Scientist: The target is a J domain-containing protein, possibly just one domain of it: MNYYDILGVDENADSESIKKAYKKLAKKHHPDLNPENVKSSEEHFKKINEAYHVLIDDKEREKYDQFGSEYIPRKAPQWQATNVWTGTWDYIR

The starting antibody Fv, with its heavy chain (HC) and light chain (LC) each numbered sequentially, is: VH: EVQLVESGGGVVQPGGSLRLSCVASGFNIGFNAINWVRQAPGKGLEWVAFVIPLIEVIYYAESVRGRFTISRDDSKNTVFLQMDSLRPEDTAIYYCAKNTIMYTSYNSVPLIYHWGQGTLVTVSS VL: QSALTQPASVSGSPGQSITISCTGTSSNIGGHNYVSWYRQHPGEAPKAIIFDVSSRPSGISNRFSGSKFGNTASLTISGLQAEDEADYYCAALANKVEWLFGGGTKVTVL

Backbone model:
Amino acid sequence: MNYYDILGVDENADSESIKKAYKKLAKKHHPDLNPENVKSSEEHFKKINEAYHVLIDDKEREKYDQFGSEYIPRKAPQWQATNVWTGTWDYIR
Amino acid sequence: EVQLVESGGGVVQPGGSLRLSCVASGFNIGFNAINWVRQAPGKGLEWVAFVIPLIEVIYYAESVRGRFTISRDDSKNTVFLQMDSLRPEDTAIYYCAKNTIMYTSYNSVPLIYHWGQGTLVTVSS
Amino acid sequence: QSALTQPASVSGSPGQSITISCTGTSSNIGGHNYVSWYRQHPGEAPKAIIFDVSSRPSGISNRFSGSKFGNTASLTISGLQAEDEADYYCAALANKVEWLFGGGTKVTVL
């Protein structure tokens, strides 16, 4: 399942369509909005965020489109090393 | 490290307005659940509002609905609390605070974990 | 809508154990395990010391323990020390995002 499938958008979707799709899915799956299903919501939310991070950035999207399933995003969400980690994605940029 | 800094508190007359700021560092405020929690002098904590800024999910306590409005400035990693029609009972220290998902052996649960230092709002004549 | 009820104050001597109660309803404390406890020293922001009824965040002394029975959560502080003198608040998640706080308990170390 590719990033376009994860967001439910066409491979030619513009940035506004990608943002709209992301917001709809994020409202449904955000862990802080689903306290009774945090673990499942967190796993789905991570996939949505990874797809959004790549597809909303023109340079990263171009790399993804070129390499397909071999693409590994170098700027995935970063976590500080702590004794307490969260499931909410924290984008440093 | 995760930090939140509130500012914009002060003294206003009843019916007046103030805008509080919550500046975040160490994380992107847009993707995270941020709460406003207040504490009247000598009193306990009261939840005021919740926001996930980027996806525009906002909730208000009944006591402030219609008078308080959340907005954001993503370029400054900042959430604002616009407080209008202020009343003496709104007098409090206002904290902004970040949710964190905490893990146990069997559960993952939200917790208000990172707190700012607070900013004092005084509504009096 | 439902307030969480805590005693106004609890006191103890150094080395003793004290327990702070927090009573809610079946719709918050009784029905779910989203119970947390916060300590607040004068002039400081609250700090979470217990979450999920009985779990401690990293860095919190094991002198702090939590439990729940029915609609009542309890915080126990064992080996009471001078720095435990503070206000303590219970909290429960009442709706998906809304937290209810107790009225707070002032702990005095004699």
């Amino acid at each position: 399942m590719n990033y376009y499938d994860i967001l439910g958008v066409d491979e030619n979707a513009d940035s506004e369509s990608i943002k709209k799709a992301y917001k709809k899915l994020a409202k449904k799956h955000h862990p802080d909005l689903n306290p009774e299903n945090v673990k499942s919501s967190e796993e789905h939310f991570k996939k949505i965020n990874e797809a959004y991070h790549v597809l909303i950035d023109d340079k990263e999207r171009e790399k993804y489109d070129q390499f397909g399933s071999e693409y590994i995003p170098r700027k995935a969400p970063q976590w500080q090393a702590t004794n307490v980690w969260t499931g909410t994605w924290d984008y440093i940029r | 490290e995760v930090q939140l800094v509130e500012s914009g508190g002060g003294v206003v007359q009843p019916g007046g307005s103030l805008r509080l700021s919550c500046v975040a560092s160490g994380f992107n405020i847009g993707f995270n659940a941020i709460n406003w929690v207040r504490q009247a002098p000598g009193k306990g904590l009261e939840w005021v509002a919740f926001v996930i800024p980027l996806i525009e999910v906002i909730y208000y306590a009944e006591s402030v609905r219609g008078r308080f409005t959340i907005s954001r400035d993503d370029s400054k990693n900042t959430v604002f609390l616009q407080m209008d029609s202020l009343r003496p009972e709104d007098t409090a220290i206002y904290y902004c605070a970040k949710n964190t998902i905490m893990y146990t052996s069997y559960n993952s649960v939200p917790l208000i974990y990172h707190w700012g230092q607070g900013t004092l709002v005084t509504v009096s004549s | 809508q439902s307030a969480l009820t805590q005693p106004a104050s609890v006191s103890g001597s150094p080395g003793q154990s004290i327990t702070i109660s927090c009573t809610g309803t079946s719709s918050n404390i009784g029905g779910h395990n989203y119970v947390s406890w916060y300590r607040q020293h004068p002039g400081e922001a609250p700090k979470a010391i217990i979450f999920d009824v009985s779990s401690r965040p990293s860095g919190i002394s094991n002198r702090f323990s939590g439990s729940k029975f029915g609609n009542t959560a309890s915080l126990t502080i064992s080996g009471l020390q001078a720095e435990d003198e503070a206000d303590y608040y219970c909290a429960a998640l009442a709706n998906k995002v809304e937290w209810l706080f107790g009225g707070g308990t002032k702990v005095t170390v004699l």

The structures and binding effects are computed rather than measured, so they may be mistaken.

What does HC V57L with LC K96E do?

Colleague: The modelled interaction gets much weaker. HC Val57, in CDR-H2, rests against the target's Lys27 and Leu33, while LC Lys96, in CDR-L3, only grazes its Asp32, Leu33 and Pro35. The variant has no reliable placement. Leucine could crowd the site, or glutamate could repel Asp32, but the two effects cannot be separated.

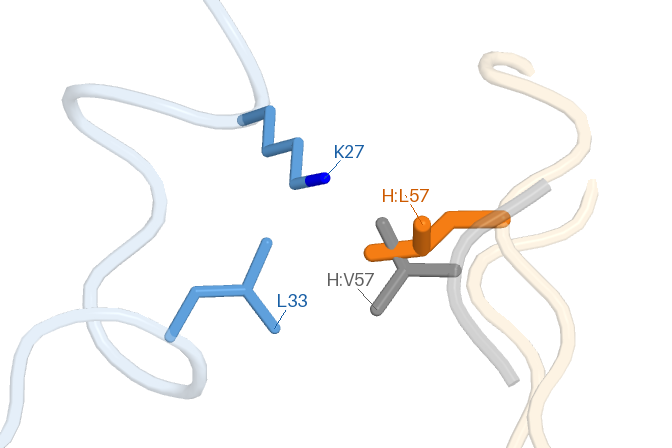
HC V57L beside Lys27 and Leu33, with the old side chain gray, the new one orange and target residues blue. The close-ups each come from a single predicted structure, whose polar contacts are dashed; the text follows the consensus of the predictions, so the two can differ.

Scientist: And HC I52Y/Y59F, both in CDR-H2?

Colleague: That pair is predicted to destabilize the complex greatly. HC Ile52 sits against the target's His30 and Leu33, and HC Tyr59 just brushes Leu33. Again the binding arrangement is uncertain. A tyrosine ring may be too bulky at HC 52, though the lost hydroxyl at HC 59 could also matter.

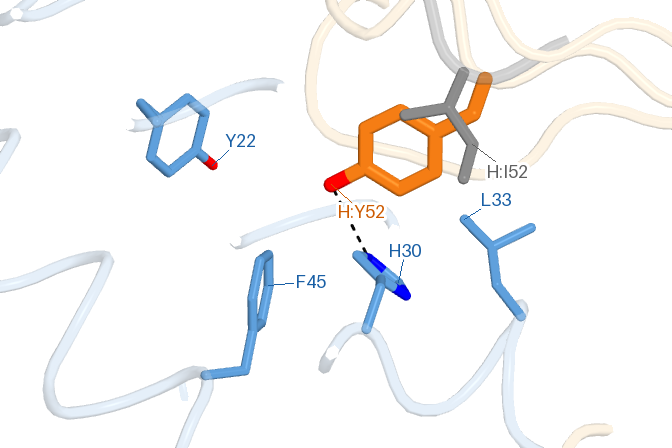
HC I52Y with the target's Tyr22, His30, Leu33 and Phe45.

Scientist: How does HC F31N fare in CDR-H1?

Colleague: It is predicted to bind better, and becomes the parent for the next variant. Phenylalanine lies against the target's Tyr22 and Tyr91. As the antibody shifts, asparagine hydrogen-bonds to Tyr22, contacts Phe45 and keeps the backbone hydrogen bond to His30. A small amide that can pair with the tyrosine hydroxyl seems to suit this spot better than another ring.

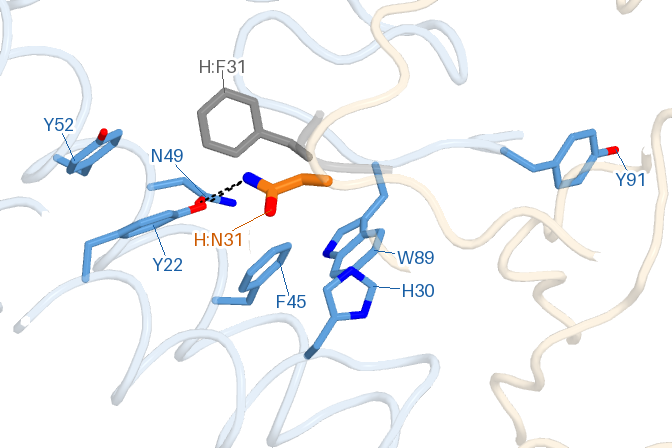
HC F31N among target residues including Tyr22, His30, Phe45 and Tyr91.

Scientist: What about LC Y34W in CDR-L1?

Colleague: The modelled interaction gets stronger, so this change is carried forward too. In the parent, tyrosine leans on the target's loop residues Pro35 and Glu36. Tryptophan keeps both contacts and, with a shift in position, hydrogen-bonds to the Pro35 backbone. The starting design's tyrosine also makes such a bond, but the indole may combine it with broader coverage of the proline.

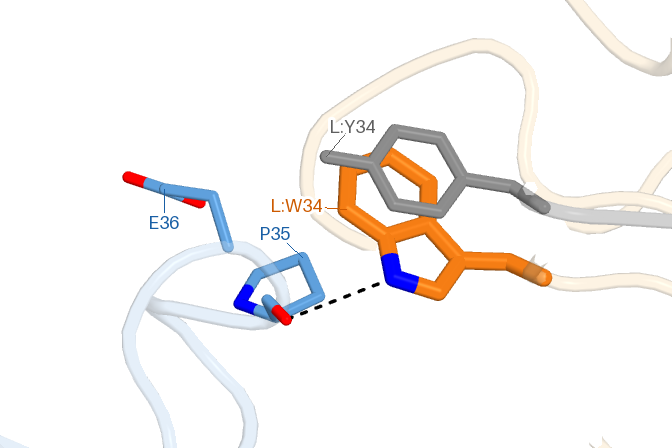
LC Y34W next to the target's Pro35 and Glu36.

Scientist: Suppose CDR-H3 takes HC M102N/P110Y.

Colleague: Predicted binding is far worse. HC Met102 has no consistent contact, whereas asparagine reaches the target's Trp85 and Trp89. HC Pro110 touches only Pro35, while tyrosine adds Pro31, Asp32 and Val38, with a hydrogen bond to the Pro31 backbone. But the antibody moves: HC Asn99 loses its packing on Asp32, HC Ile101 leaves Val38, and HC Tyr103 loses its hydrogen bond to Glu42. The new contacts apparently cost more than they bring.

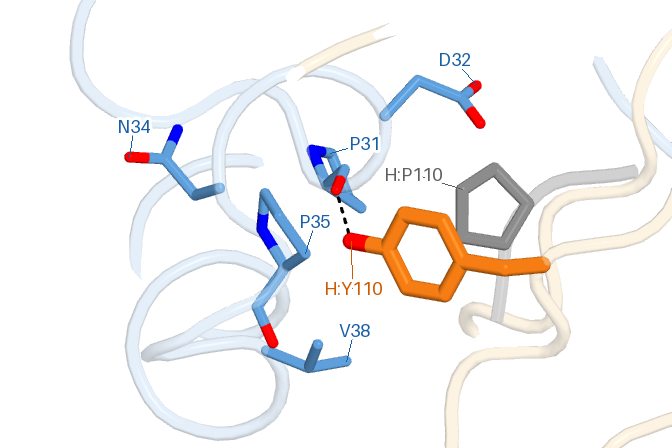
HC P110Y near the target's Pro31, Asp32, Pro35 and Val38.

Scientist: What happens with HC I55F in CDR-H2?

Colleague: It is predicted to destabilize the complex. Isoleucine lies on Ala26 and Lys27 in a target helix, and phenylalanine extends to Tyr22, Lys23, His30 and Phe45 as well. In the shifted complex, HC Asn31 loses its Tyr22 bond and Phe45 contact, and HC Leu54 comes off Tyr22. The ring probably takes space its neighbors need.

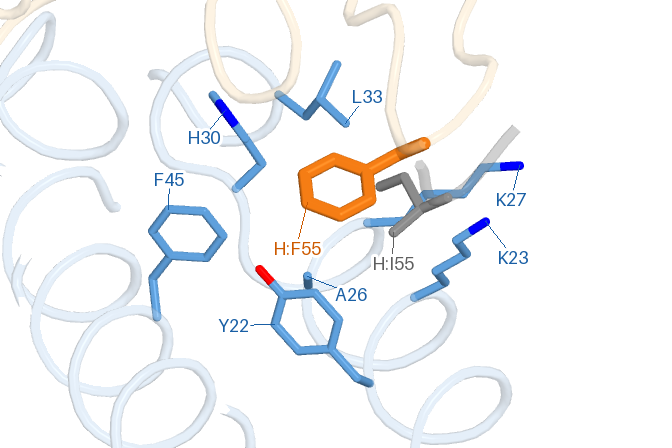
HC I55F among target residues including Tyr22, Ala26, Lys27 and Phe45.

Scientist: And HC S108T together with LC V97M?

Colleague: The modelled interaction gets weaker. In CDR-H3, threonine contacts the target's Val38 just as serine does. In CDR-L3, methionine skims Asp32 and Leu33 just as valine does. These contacts don't explain the loss or show which change causes it.

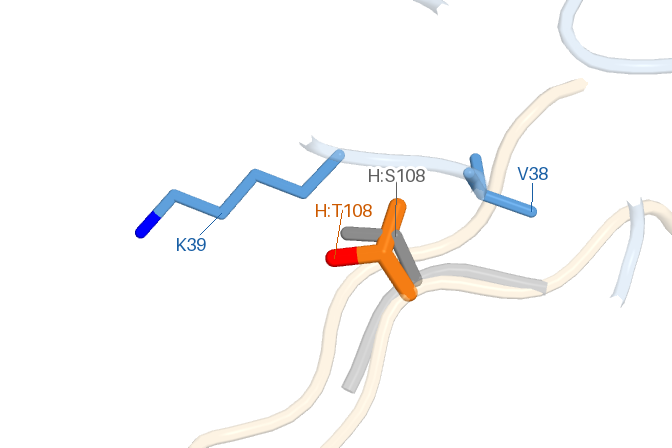
HC S108T beside the target's Val38 and Lys39.

Scientist: How about HC F50H in CDR-H2?

Colleague: That variant is predicted to bind much worse. Phenylalanine presses against the target's Leu33, which histidine hardly reaches. A smaller, more polar ring is likely a poor cover for this hydrophobic side chain.

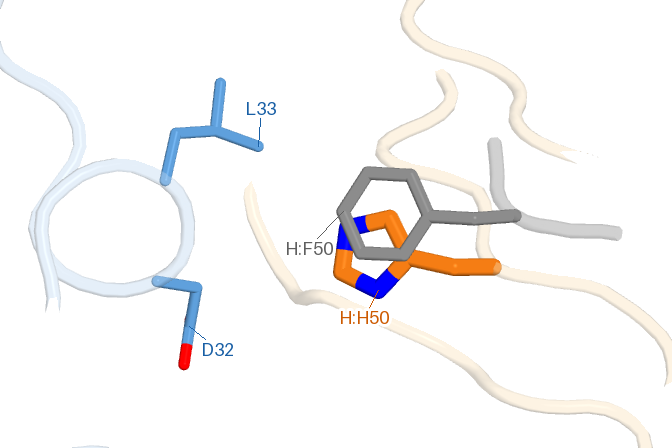
HC F50H with the target's Asp32 and Leu33.

Scientist: What does HC I52M do?

Colleague: It is predicted to destabilize the complex severely. Methionine touches the same target residues as isoleucine, His30 and Leu33, so the contacts alone give no reason. Taken with the earlier tyrosine variant, this suggests the site needs isoleucine's compact, branched shape, and hydrophobicity alone is not enough.

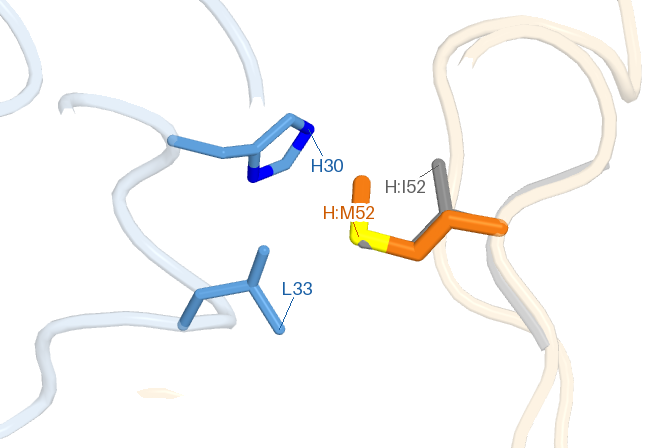
HC I52M against the target's His30 and Leu33.

Scientist: And HC M102Q?

Colleague: The modelled interaction is about the same, so methionine stays. It has no lasting contact in this parent, and glutamine only grazes the target's Tyr91 as the antibody shifts. There seems little here to gain or lose.

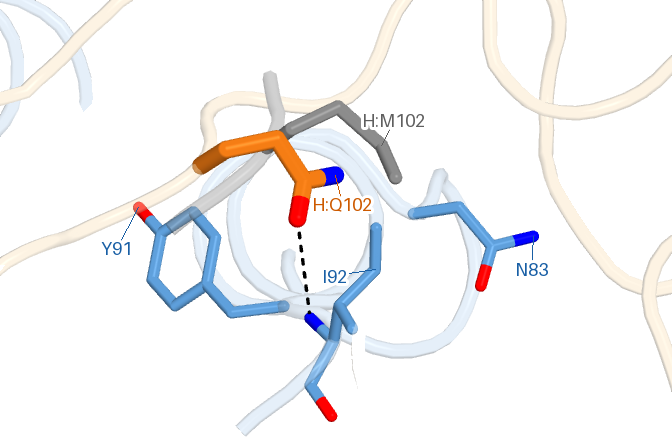
HC M102Q near the target's Asn83, Tyr91 and Ile92.

Scientist: What comes of HC N32Q/Y103R, in CDR-H1 and CDR-H3?

Colleague: The pair is predicted to stabilize the complex, giving a new parent. Neither residue at HC 32 holds a steady contact. HC Tyr103 hydrogen-bonds to the target's Glu42 and touches Ala81. In the shifted complex, arginine forms a salt bridge with Glu42 and rests on Thr86, while its backbone hydrogen-bonds to Thr86 and the Trp85 backbone. Pairing opposite charges is a plausible explanation, although an indirect contribution from HC Gln32 cannot be excluded.

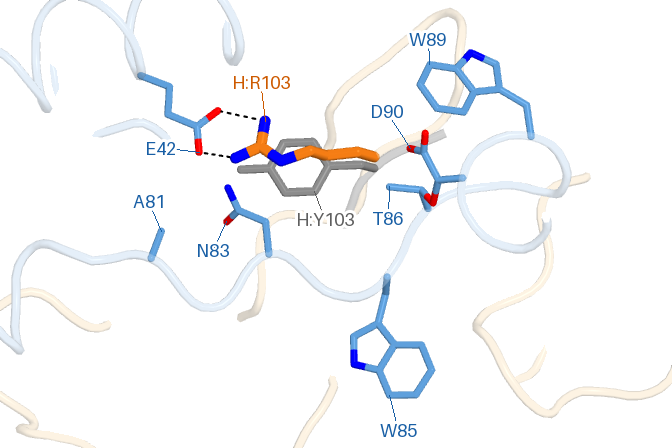
HC Y103R among target residues including Glu42, Trp85 and Thr86.

Scientist: Does the framework change LC F51L make a difference?

Colleague: Predicted binding is essentially unchanged, and it is not kept. The antibody moves, but neither side chain engages the target consistently.

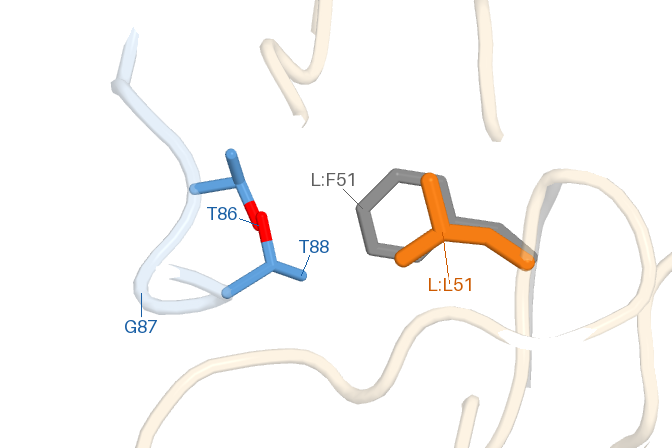
LC F51L with the target's Thr86, Gly87 and Thr88.

Scientist: What about HC N99Y in CDR-H3?

Colleague: The modelled interaction gets weaker. Asparagine hydrogen-bonds to the target's Asp32, whereas tyrosine merely lies against it. The antibody shifts, and LC Trp34 also loses its bond to the Pro35 backbone. A short amide appears better placed to serve this carboxylate than a long aromatic side chain.

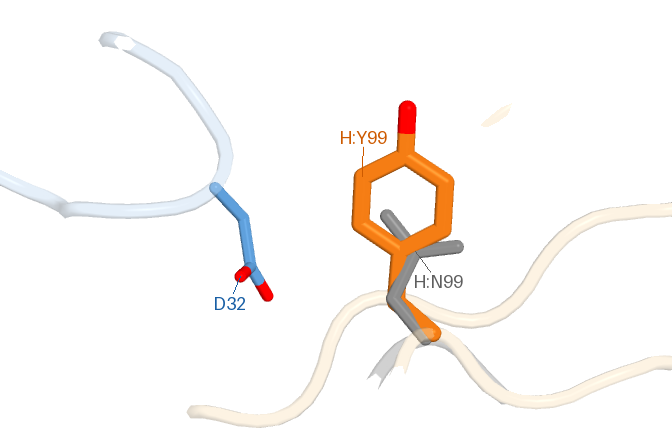
HC N99Y beside the target's Asp32.

Scientist: And LC S58N in CDR-L2?

Colleague: It is predicted to bind about as well, so the parent stands. Serine touches the target's Tyr91 and asparagine has no regular partner, which suggests that contact is worth little.

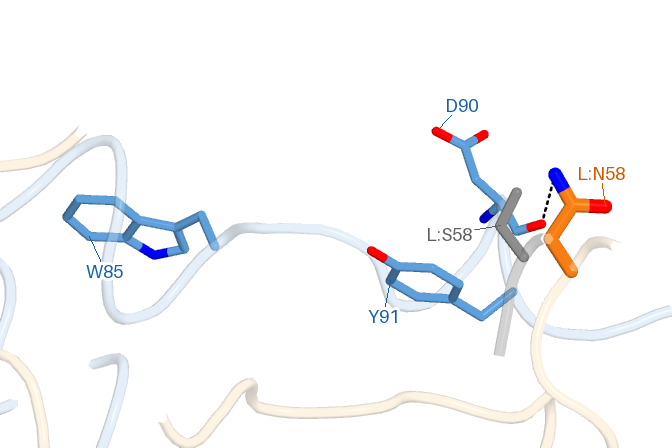
LC S58N near the target's Trp85, Asp90 and Tyr91.

Scientist: How does HC P110G fare?

Colleague: The predicted stability of the complex hardly moves, and proline is retained. Glycine gives up proline's contact with the target's Pro35 and, after a shift, only brushes Asp32 and Val38. Removing bulk here seems tolerable, perhaps because LC Trp34 also covers Pro35 in the parent.

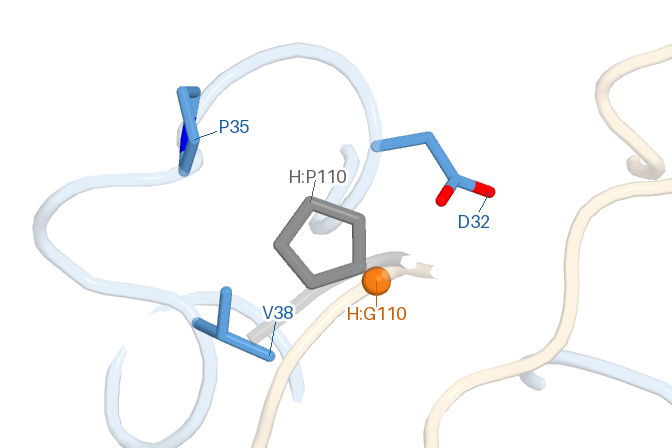
HC P110G with the target's Asp32, Pro35 and Val38.

Scientist: What does HC N28T do in CDR-H1?

Colleague: The modelled interaction stays level, and the change is left out. Asparagine contacts the target's Tyr91 in the starting design, but has no steady partner in this parent. Neither does threonine.

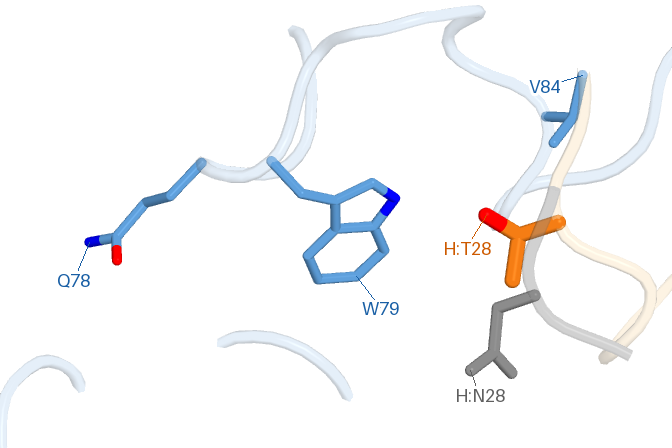
HC N28T with the target's Gln78, Trp79 and Val84.

Scientist: And HC S105R with LC G31S?

Colleague: Predicted binding is much the same, so neither is adopted. In CDR-H3, arginine reaches the target's Trp89 where serine has no stable contact. LC 31, in CDR-L1, stays unengaged either way. The antibody shifts and LC Lys96 gains contact with Leu33, but these additions bring no clear benefit.

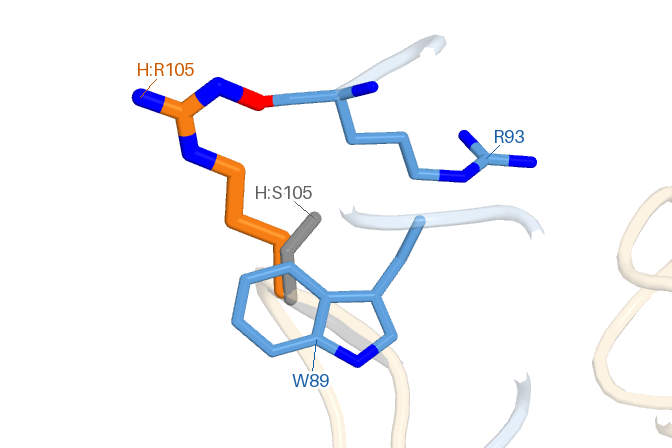
HC S105R near the target's Trp89 and Arg93.

Scientist: What about HC Y113H in CDR-H3?

Colleague: It leaves the modelled interaction about where it is, and tyrosine stays. Despite a shift in the complex, neither ring makes sustained contact with the target.

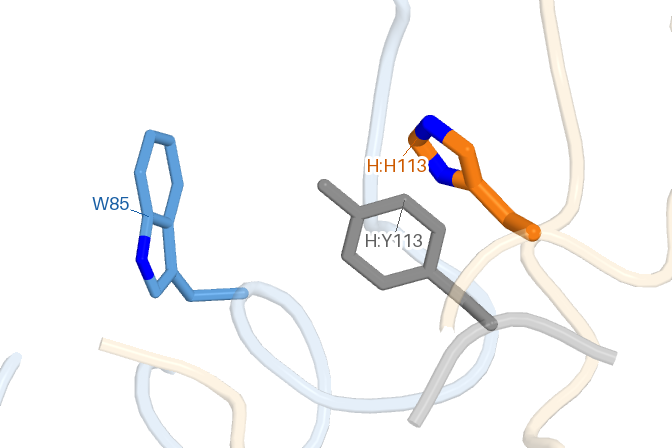
HC Y113H with the target's Trp85.

Scientist: Which design comes out best overall?

Colleague: The one carrying HC F31N/N32Q/Y103R and LC Y34W. It is predicted to bind far better than the starting design, and its interface is modelled with confidence. Its sequence is: VH: EVQLVESGGGVVQPGGSLRLSCVASGFNIGNQAINWVRQAPGKGLEWVAFVIPLIEVIYYAESVRGRFTISRDDSKNTVFLQMDSLRPEDTAIYYCAKNTIMRTSYNSVPLIYHWGQGTLVTVSS VL: QSALTQPASVSGSPGQSITISCTGTSSNIGGHNWVSWYRQHPGEAPKAIIFDVSSRPSGISNRFSGSKFGNTASLTISGLQAEDEADYYCAALANKVEWLFGGGTKVTVL

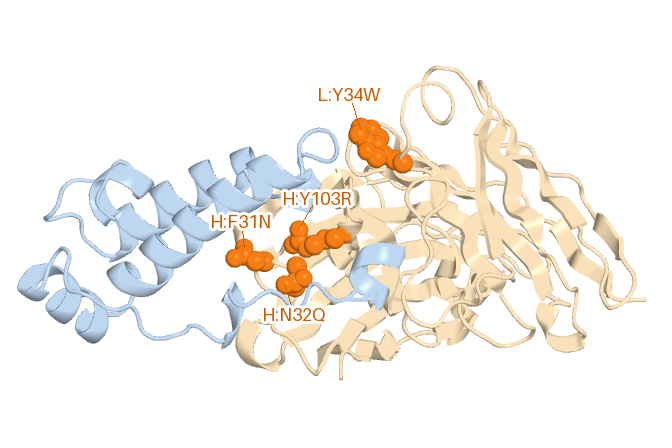
The whole final complex, with the target pale blue, the antibody pale orange and side chains that differ from the start as orange spheres.

Scientist: So what does this target want from a binder?

Colleague: The predictions favor a closely fitted hydrophobic surface around the target's Leu33, built from HC Phe50, Ile52 and Val57, with HC Ile55 on the neighboring helix. They favor small amides at HC 31 and HC 99, hydrogen-bonding to the target's Tyr22 and Asp32, and a broad ring with a hydrogen-bond donor at LC 34 against its Pro35. Arginine at HC 103 opposite the target's Glu42 also looks favorable, though it appears only alongside HC N32Q.

They disfavor a smaller polar ring at HC 50, reshaping HC 52, and bulky rings at HC 55 or HC 99. Changes at positions with little steady contact mostly make no difference, and extra contacts are not expected to help when they displace existing hydrogen bonds and packing.